# Nanobody mutations at a mixed polar and nonpolar site on the penicillinase repressor

The site on the bacterial penicillinase repressor posed a problem of mixed chemistry. Leucines, valines and a phenylalanine lay beside charged side chains, amides and exposed backbone. A binder had to cover the nonpolar surface without stripping water from polar groups for which it offered no partner.

The target sequence was: MAFNLRFRFSPTKDGLVKVLGPLETEIMQILWQEGSSTVKKVHRKLAQQRDIAYTTVMTTMSRLADKGVLNRERDGLAYVYTPVISEDEFVNLVVRQVLDGLLDDYSDTAISYMVDYLAKNNPAELRRLQREISQRLNGTK

The starting nanobody was: QLQLVESGGGLVQAGGSMRLSCAASRNIRYSVAGWHRQAPGKQRELVAKILGDLLSYADSVKGRFTISRDNTKNTVYLQMNSLKVEDTAVYYCAATDLATLALYWGQGTQVTVSS

Here is the predicted structure of the unmutated complex.
Amino acid sequence: MAFNLRFRFSPTKDGLVKVLGPLETEIMQILWQEGSSTVKKVHRKLAQQRDIAYTTVMTTMSRLADKGVLNRERDGLAYVYTPVISEDEFVNLVVRQVLDGLLDDYSDTAISYMVDYLAKNNPAELRRLQREISQRLNGTK
Amino acid sequence: QLQLVESGGGLVQAGGSMRLSCAASRNIRYSVAGWHRQAPGKQRELVAKILGDLLSYADSVKGRFTISRDNTKNTVYLQMNSLKVEDTAVYYCAATDLATLALYWGQGTQVTVSS
């Protein structure tokens, strides 16, 4: 039975598959590990583990650059792709954007569910959230 | 879903300046935002993008165009100076939701640079 709850992800470095598709995750992890690379080198590394067409890798990397998560620069006859931000920064931005979206669109439901979830599964984190809320409401008090 | 609405395009003489605006229907402060353009008979190309404090420009516009963002207004700007006839194109605002990697486009605004 397939679930439609894409928000059941861990914010660890291994949780990226739940946010990205599987191929995009593999490509980004290669690029974050290597700093930069070409379609040819990325394809070679992926092809060691499974059958994948060069054009599939090329299209996916081009789309990631169009989406702005990769820079693409010509170096001779080939493009070199470089992540715009680190893996850690990417994860941080994803978390912030998900929270912004939930709070903008479903604030009553999202806040209630988060409080209930933390109260049941992580009361220490709920108490930390309470302290942070108090500090922001009081300013420097 | 995210909606993007461009404004500010039109006719301008070569050497002139123009500012494009892109209003987003929701907060895009943590998104990749940018401008692309498509000249007649050409493929769409990246002009500029912004992610946080990180800016990137196409070589053809570097030093002449400036991308900026006002997060309080959910708006992205493209300031275009020293315009050339070659800058004539439809300019599209784009934003990427990093949580889904969904790429959203505006409808585009025509910029025409006359000699």
């Amino acid at each position: 039975m397939a679930f439609n709850l894409r928000f059941r992800f861990s914010p660890t470095k291994d949780g990226l598959v739940k946010v990205l598709g599987p191929l995009e995750t593999e490509i980004m992890q290669i690029l974050w590990q290597e700093g930069s690379s070409t379609v040819k080198k990325v394809h070679r590394k992926l092809a060691q583990q499974r059958d994948i067409a060069y054009t599939t890798v090329m299209t996916t990397m081009s789309r990631l650059a169009d989406k702005g998560v990769l820079n693409r620069e010509r170096d001779g006859l080939a493009y070199v792709y470089t992540p715009v931000i680190s893996e850690d920064e990417f994860v941080n931005l994803v978390v912030r954007q998900v929270l912004d979206g939930l709070l903008d669109d479903y604030s009553d439901t999202a806040i209630s569910y988060m409080v209930d979830y933390l109260a049941k599964n992580n009361p220490a984190e709920l108490r930390r959230l309470q302290r942070e809320i108090s500090q922001r409401l009081n300013g420097t008090k | 879903q995210l909606q993007l609405v461009e404004s500010g395009g039109g006719l301008v003489q070569a050497g002139g300046s123009m500012r494009l605006s892109c209003a987003a229907s929701r907060n895009i402060r943590y998104s990749v935002a940018g401008w692309h353009r498509q000249a007649p008979g050409k493929q769409r190309e990246l002009v500029a993008k912004i992610l946080g404090d990180l800016l990137s420009y196409a070589d053809s516009v570097k030093g002449r165009f400036t991308i900026s963002r006002d997060n309080t207004k959910n708006t992205v700007y493209l300031q275009m100076n020293s315009l050339k006839v070659e800058d004539t194109a439809v300019y599209y605002c784009a934003a990427t939701d990093l949580a889904t990697l969904a790429l959203y486009w505006g409808q585009g605004t025509q910029v025409t640079v006359s000699s």

Residues were numbered sequentially along each chain, not by an antibody scheme. Each mutant was made from, and compared with, the best nanobody so far, called the reference. All structures and outcomes were computational predictions, unconfirmed by experiment.

## L98T/A99Y

In the binder's CDR3, L98 lay against target L93 and hydrogen-bonded through its backbone to target Q97, while A99 grazed target V19, V94, Q97 and V98. L98T/A99Y was predicted to weaken binding greatly. The mutant could not be placed reliably on the target. Threonine may have covered too little nonpolar surface, or tyrosine may have been too large, but their effects could not be separated.

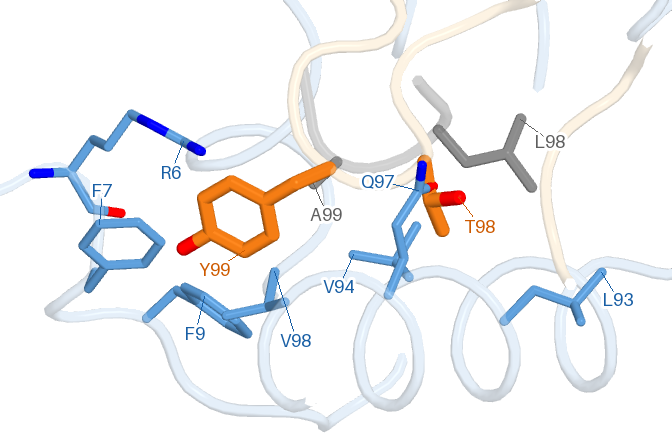
L98T/A99Y laid onto the reference pose near target L93, V94, Q97 and V98, with old side chains gray, new ones orange and target residues blue. These views use one predicted model apiece and draw its polar contacts as dashes; some don't hold up in repeat predictions, and the text doesn't count them.

## G52A

G52, in the binder's CDR2, made no lasting contact with the target. The binder carrying G52A outperformed the reference in predicted binding and replaced it. A52 only brushed target E89, but binder L51 and L54 both gained contact with target V84. Because alanine restricts the backbone more than glycine does, the benefit probably came from settling the loop and positioning these neighbours.

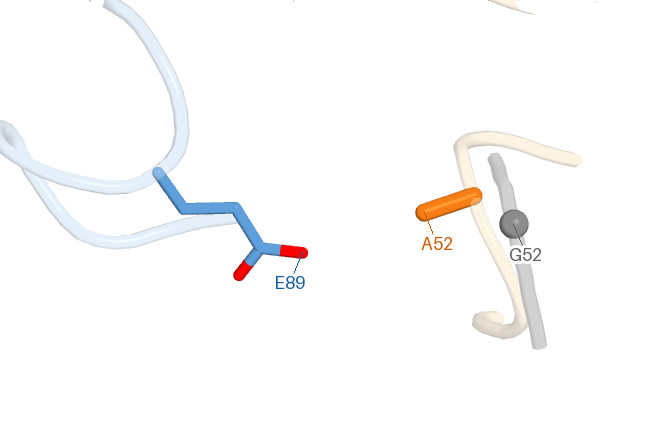
G52A beside target E89.

## L51A

Binder L51, also in CDR2, rested on target V84 and I85. The predicted change in binding for L51A was a large decrease, and no dependable pose emerged. Trimming leucine to a methyl group presumably removed nonpolar contact that the interface needed, at least with the rest of the binder unchanged.

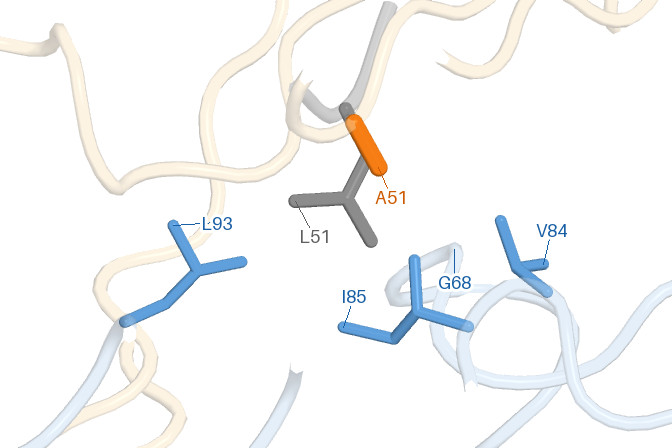
L51A with target G68, V84, I85 and L93.

## T96K/L101H

In CDR3, binder T96 touched target K67 and hydrogen-bonded to its backbone. Binder L101 contacted target L20 and bonded to the same lysine through its own backbone. When the binder was modified by T96K/L101H, its predicted affinity fell steeply, and its placement became uncertain. A lysine beside target K67 could have caused repulsion, and polar histidine could have suited target L20 poorly. Neither mutation was tested alone.

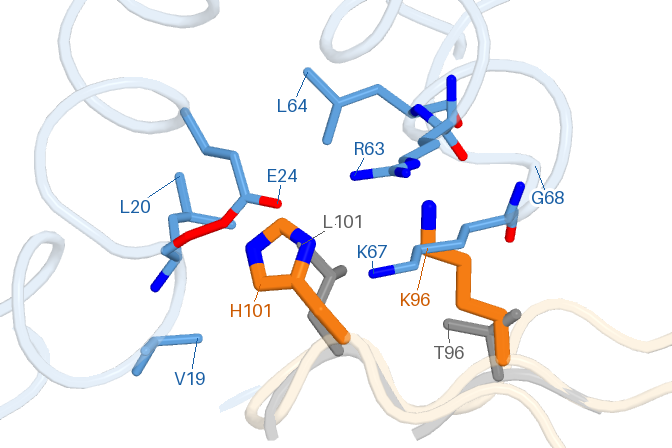
T96K/L101H laid onto the reference pose near target L20, E24, L64 and K67.

## L54D

Binder L54, in CDR2, leaned on target V84. L54D appeared highly detrimental to predicted binding, leaving no trustworthy arrangement of the complex. The likely cost was a charge beside a nonpolar side chain, since a carboxylate holds water tightly and valine offers nothing to replace it.

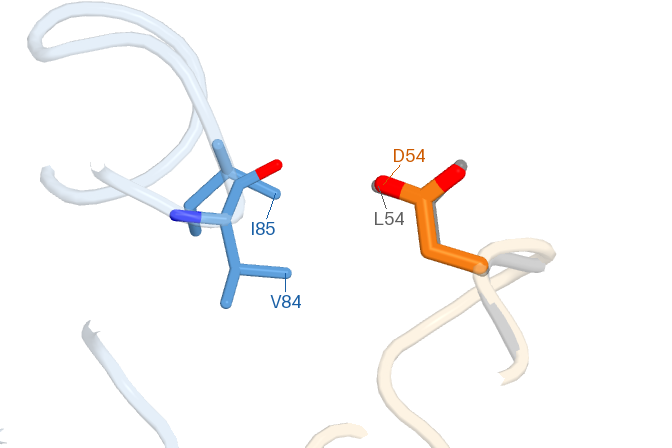
L54D laid onto the reference pose beside target V84 and I85.

## L51A/D97N

Binder L51 covered target V84 and I85, and D97, in CDR3, hydrogen-bonded to target Q97. With L51A/D97N, the mutant ranked about level with the reference in predicted binding and was not carried forward.

A51 only skimmed target V84 and I85, N97 lay against target Q97, and binder A52 gained contact with target L93. Binder K49 lost its hold on target G68, as did binder L54 on target V84. Since L51A alone had fared so badly, D97N evidently compensated in this background, perhaps because a neutral amide was easier to bury. The contacts did not clearly explain the recovery.

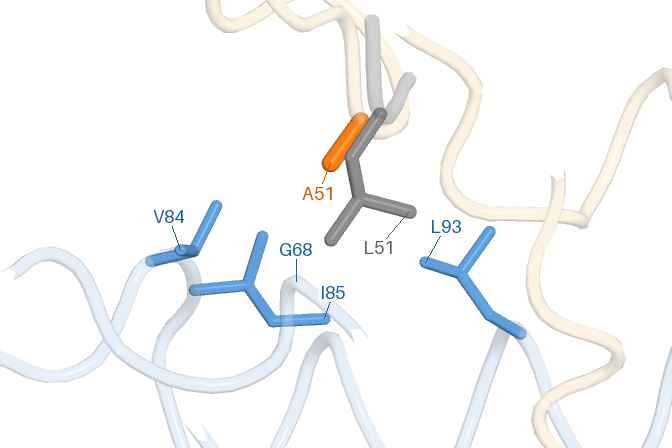
L51A from the double mutant, with target G68, V84, I85 and L93.

## Y30K

Y30, in the binder's CDR1, lay along a target helix, touching L93, R96, Q97 and D100. Y30K was predicted to weaken binding severely, and no convincing complex was obtained. Although lysine might have paired with target D100, it lacked the broad face of the ring and may have been repelled by target R96.

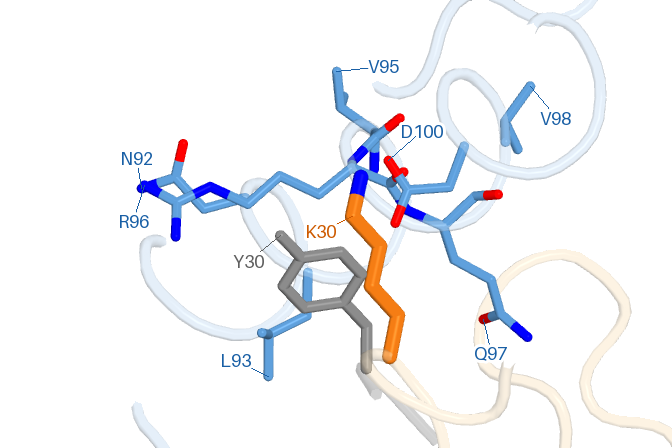
Y30K laid onto the reference pose near target L93, R96, Q97 and D100.

## Y30T/L103Y

Binder Y30 spanned that same helical patch, while L103, in CDR3, touched target K67. The binder carrying Y30T/L103Y fell far short of the reference in predicted binding, and its position was unresolved. Threonine kept a hydroxyl but was probably too short to replace the ring, although the added bulk at position 103 may also have contributed.

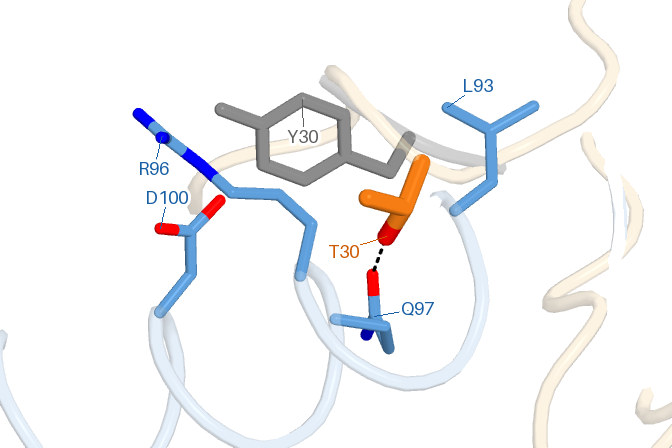
Y30T with target L93, R96, Q97 and D100.

## L98Q

Binder L98 met target L93 and formed a backbone hydrogen bond to target Q97. For L98Q, the computed change in binding was a large decrease, with no reliable pose. Glutamine could in principle have made the same backbone bond, so this single mutation suggested that the nonpolar side chain was what mattered.

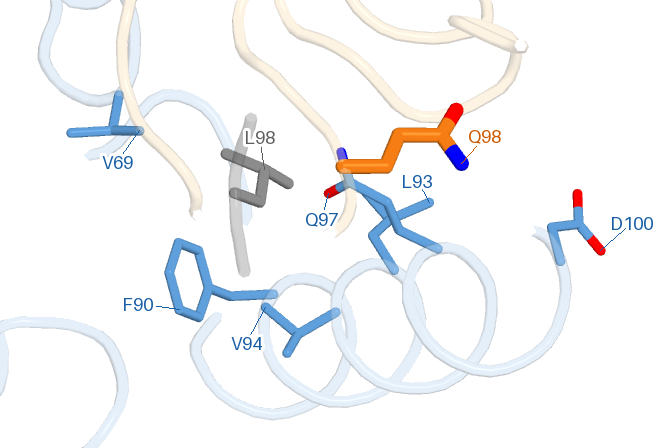
L98Q laid onto the reference pose among target V69, F90, L93, V94 and Q97.

## Y30Q/A99F

Binder Y30 contacted target L93, R96, Q97 and D100, and binder A99 sat just within reach of target V19, V94, Q97 and V98. With Y30Q/A99F, predicted affinity fell sharply, and new contacts could not be assigned with confidence. The result fitted both a need for the ring at position 30 and a lack of room for one at 99, without distinguishing between them.

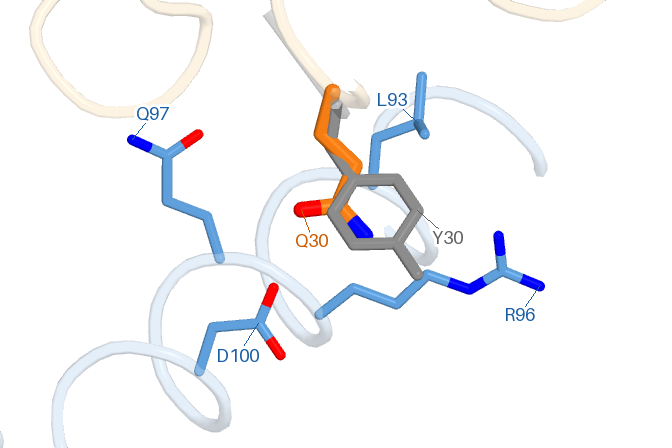
Y30Q with target L93, R96, Q97 and D100.

## L54N/A99V

Binder L54 rested on target V84, while binder A99 only lightly touched target Q97 and the nearby valines. L54N/A99V appeared beneficial to predicted binding, and the mutant became the reference.

N54 kept the contact with target V84, and V99 pressed against target Q97, although binder L98 lost its backbone bond to that glutamine. Valine plausibly filled space that alanine had left open, without the bulk of a ring. The tolerance of asparagine suggested that charge had been the problem with the similarly shaped aspartate. Neither mutation could be credited separately.

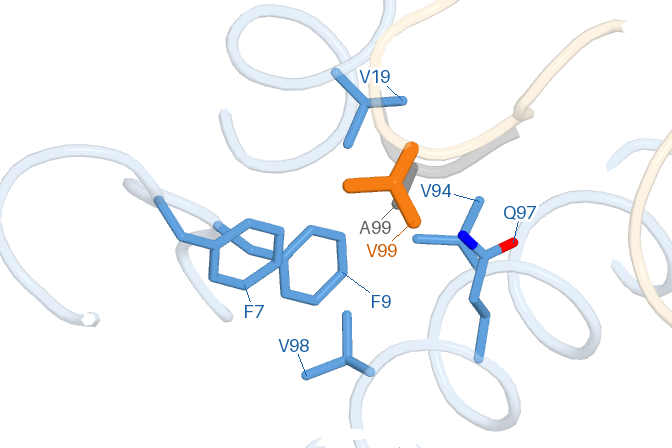
A99V among target F7, F9, V19, V94, Q97 and V98.

## V32Q/L103M

Binder V32, in CDR1, sat against target G68, and binder L103 against target K67. With V32Q/L103M, the mutant ranked below the reference in predicted binding. Both new side chains kept those contacts, and binder N27 gained a hydrogen bond to target D100. Binder K49, however, no longer touched target G68 or bonded to its backbone. The longer glutamine may have displaced this lysine, though an effect of the methionine could not be excluded.

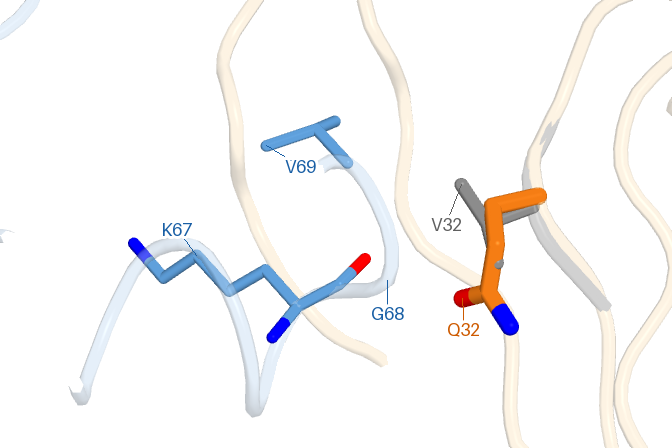
V32Q beside target K67, G68 and V69.

## L101M

Binder L101 touched target L20 and hydrogen-bonded through its backbone to target K67. L101M was predicted to strengthen binding and was carried into the reference. M101 kept both interactions and also settled against target K67, V69 and F90, while binder R29 lost its salt bridge to target D100. Unbranched, flexible methionine probably reached nonpolar surface that leucine covered less well, enough to outweigh the lost ion pair.

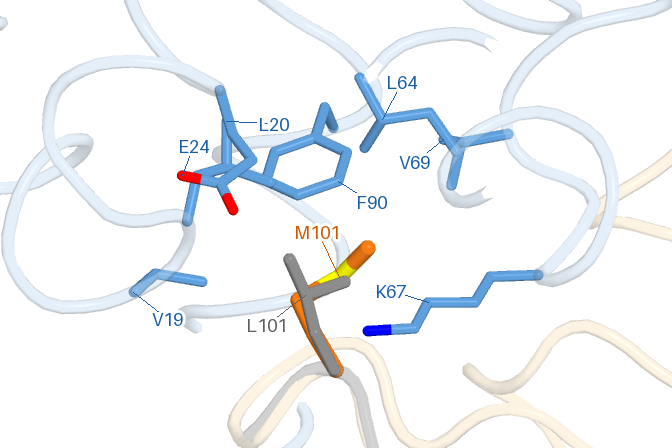
L101M among target L20, L64, K67, V69 and F90.

## K49M/A52M

In CDR2, binder K49 lay on target G68 and hydrogen-bonded to target N71 and to the backbone of target G68 and L70. Binder A52 by now grazed target L93. The binder carrying K49M/A52M greatly underperformed the reference in predicted binding and had no well-defined pose. Methionine lacked the ammonium group that suited these polar partners, which was a likely cause, although crowding at position 52 was also possible.

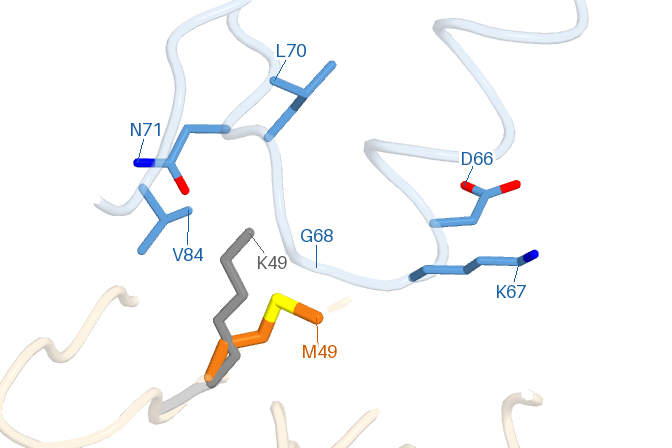
K49M laid onto the reference pose near target G68, L70 and N71.

## V32I/M101L

Binder V32 touched target G68, and binder M101 contacted target L20, K67, V69 and F90. The predicted change in binding for V32I/M101L was a large decrease. I32 reached target V69 as well as G68, and binder L51 gained target L93. L101, however, retained only target L20 and the backbone bond to target K67, and binder V99 lost target V94. Giving up methionine's reach probably explained part of the decline, and isoleucine may have added to it.

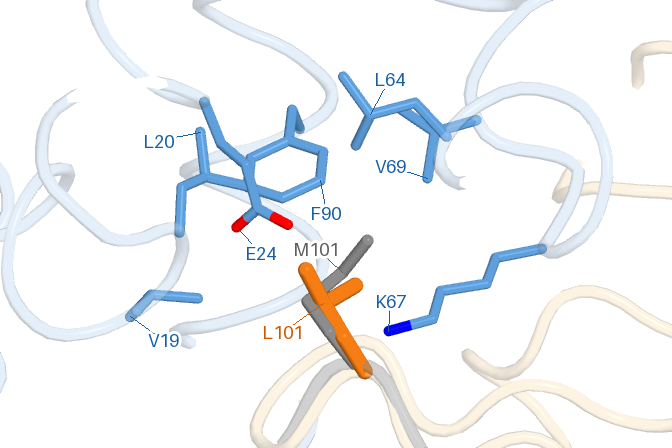
M101L among target L20, L64, K67, V69 and F90.

## G52A/L54N/A99V/L101M

The best design overall combined the retained mutations, G52A/L54N/A99V/L101M. It ranked far above the starting nanobody in predicted binding, and its interface was modelled with confidence.

Its sequence was: QLQLVESGGGLVQAGGSMRLSCAASRNIRYSVAGWHRQAPGKQRELVAKILADNLSYADSVKGRFTISRDNTKNTVYLQMNSLKVEDTAVYYCAATDLVTMALYWGQGTQVTVSS

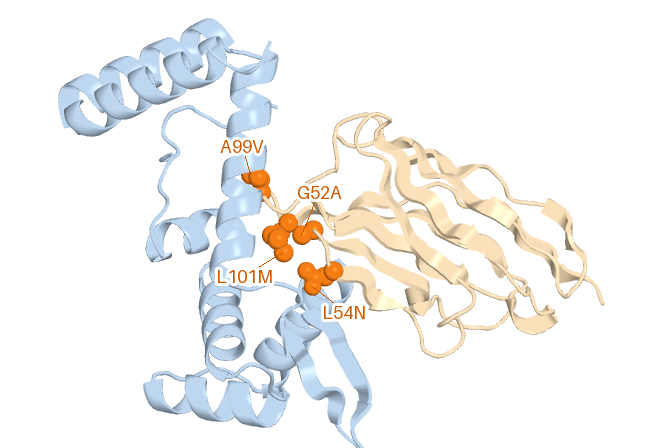
The whole final complex, with the target pale blue, the binder pale orange and side chains that differ from the start as orange spheres.

The predictions favored a binder whose CDR3 presented nonpolar side chains of moderate size: leucine at 98 against target F90 and L93, valine at 99 against target V94, Q97 and V98, and methionine at 101 among target L20, K67, V69 and F90. In CDR1 they favored tyrosine at 30, lying along the helix and hydrogen-bonding to target D100, and valine at 32 against target G68. In CDR2 they favored alanine at 52, with leucine at 51 on target V84 and I85 and an uncharged residue at 54.

The target's polar groups were met by hydrogen-bonding partners. Binder K49 engaged the backbone of target G68 and L70 and, together with binder S56, target N71. Binder T96 bonded to the backbone of target K67, and binder D97 to target Q97.

The predictions disfavored replacing the binder's ring at 30, placing a polar side chain at 98 or a negative charge at 54, and shortening L51 unless D97N accompanied it. On the less direct evidence of double mutants, they also argued against aromatic residues at 99, larger residues at 32, loss of the lysine at 49, and lysine at 96 combined with histidine at 101.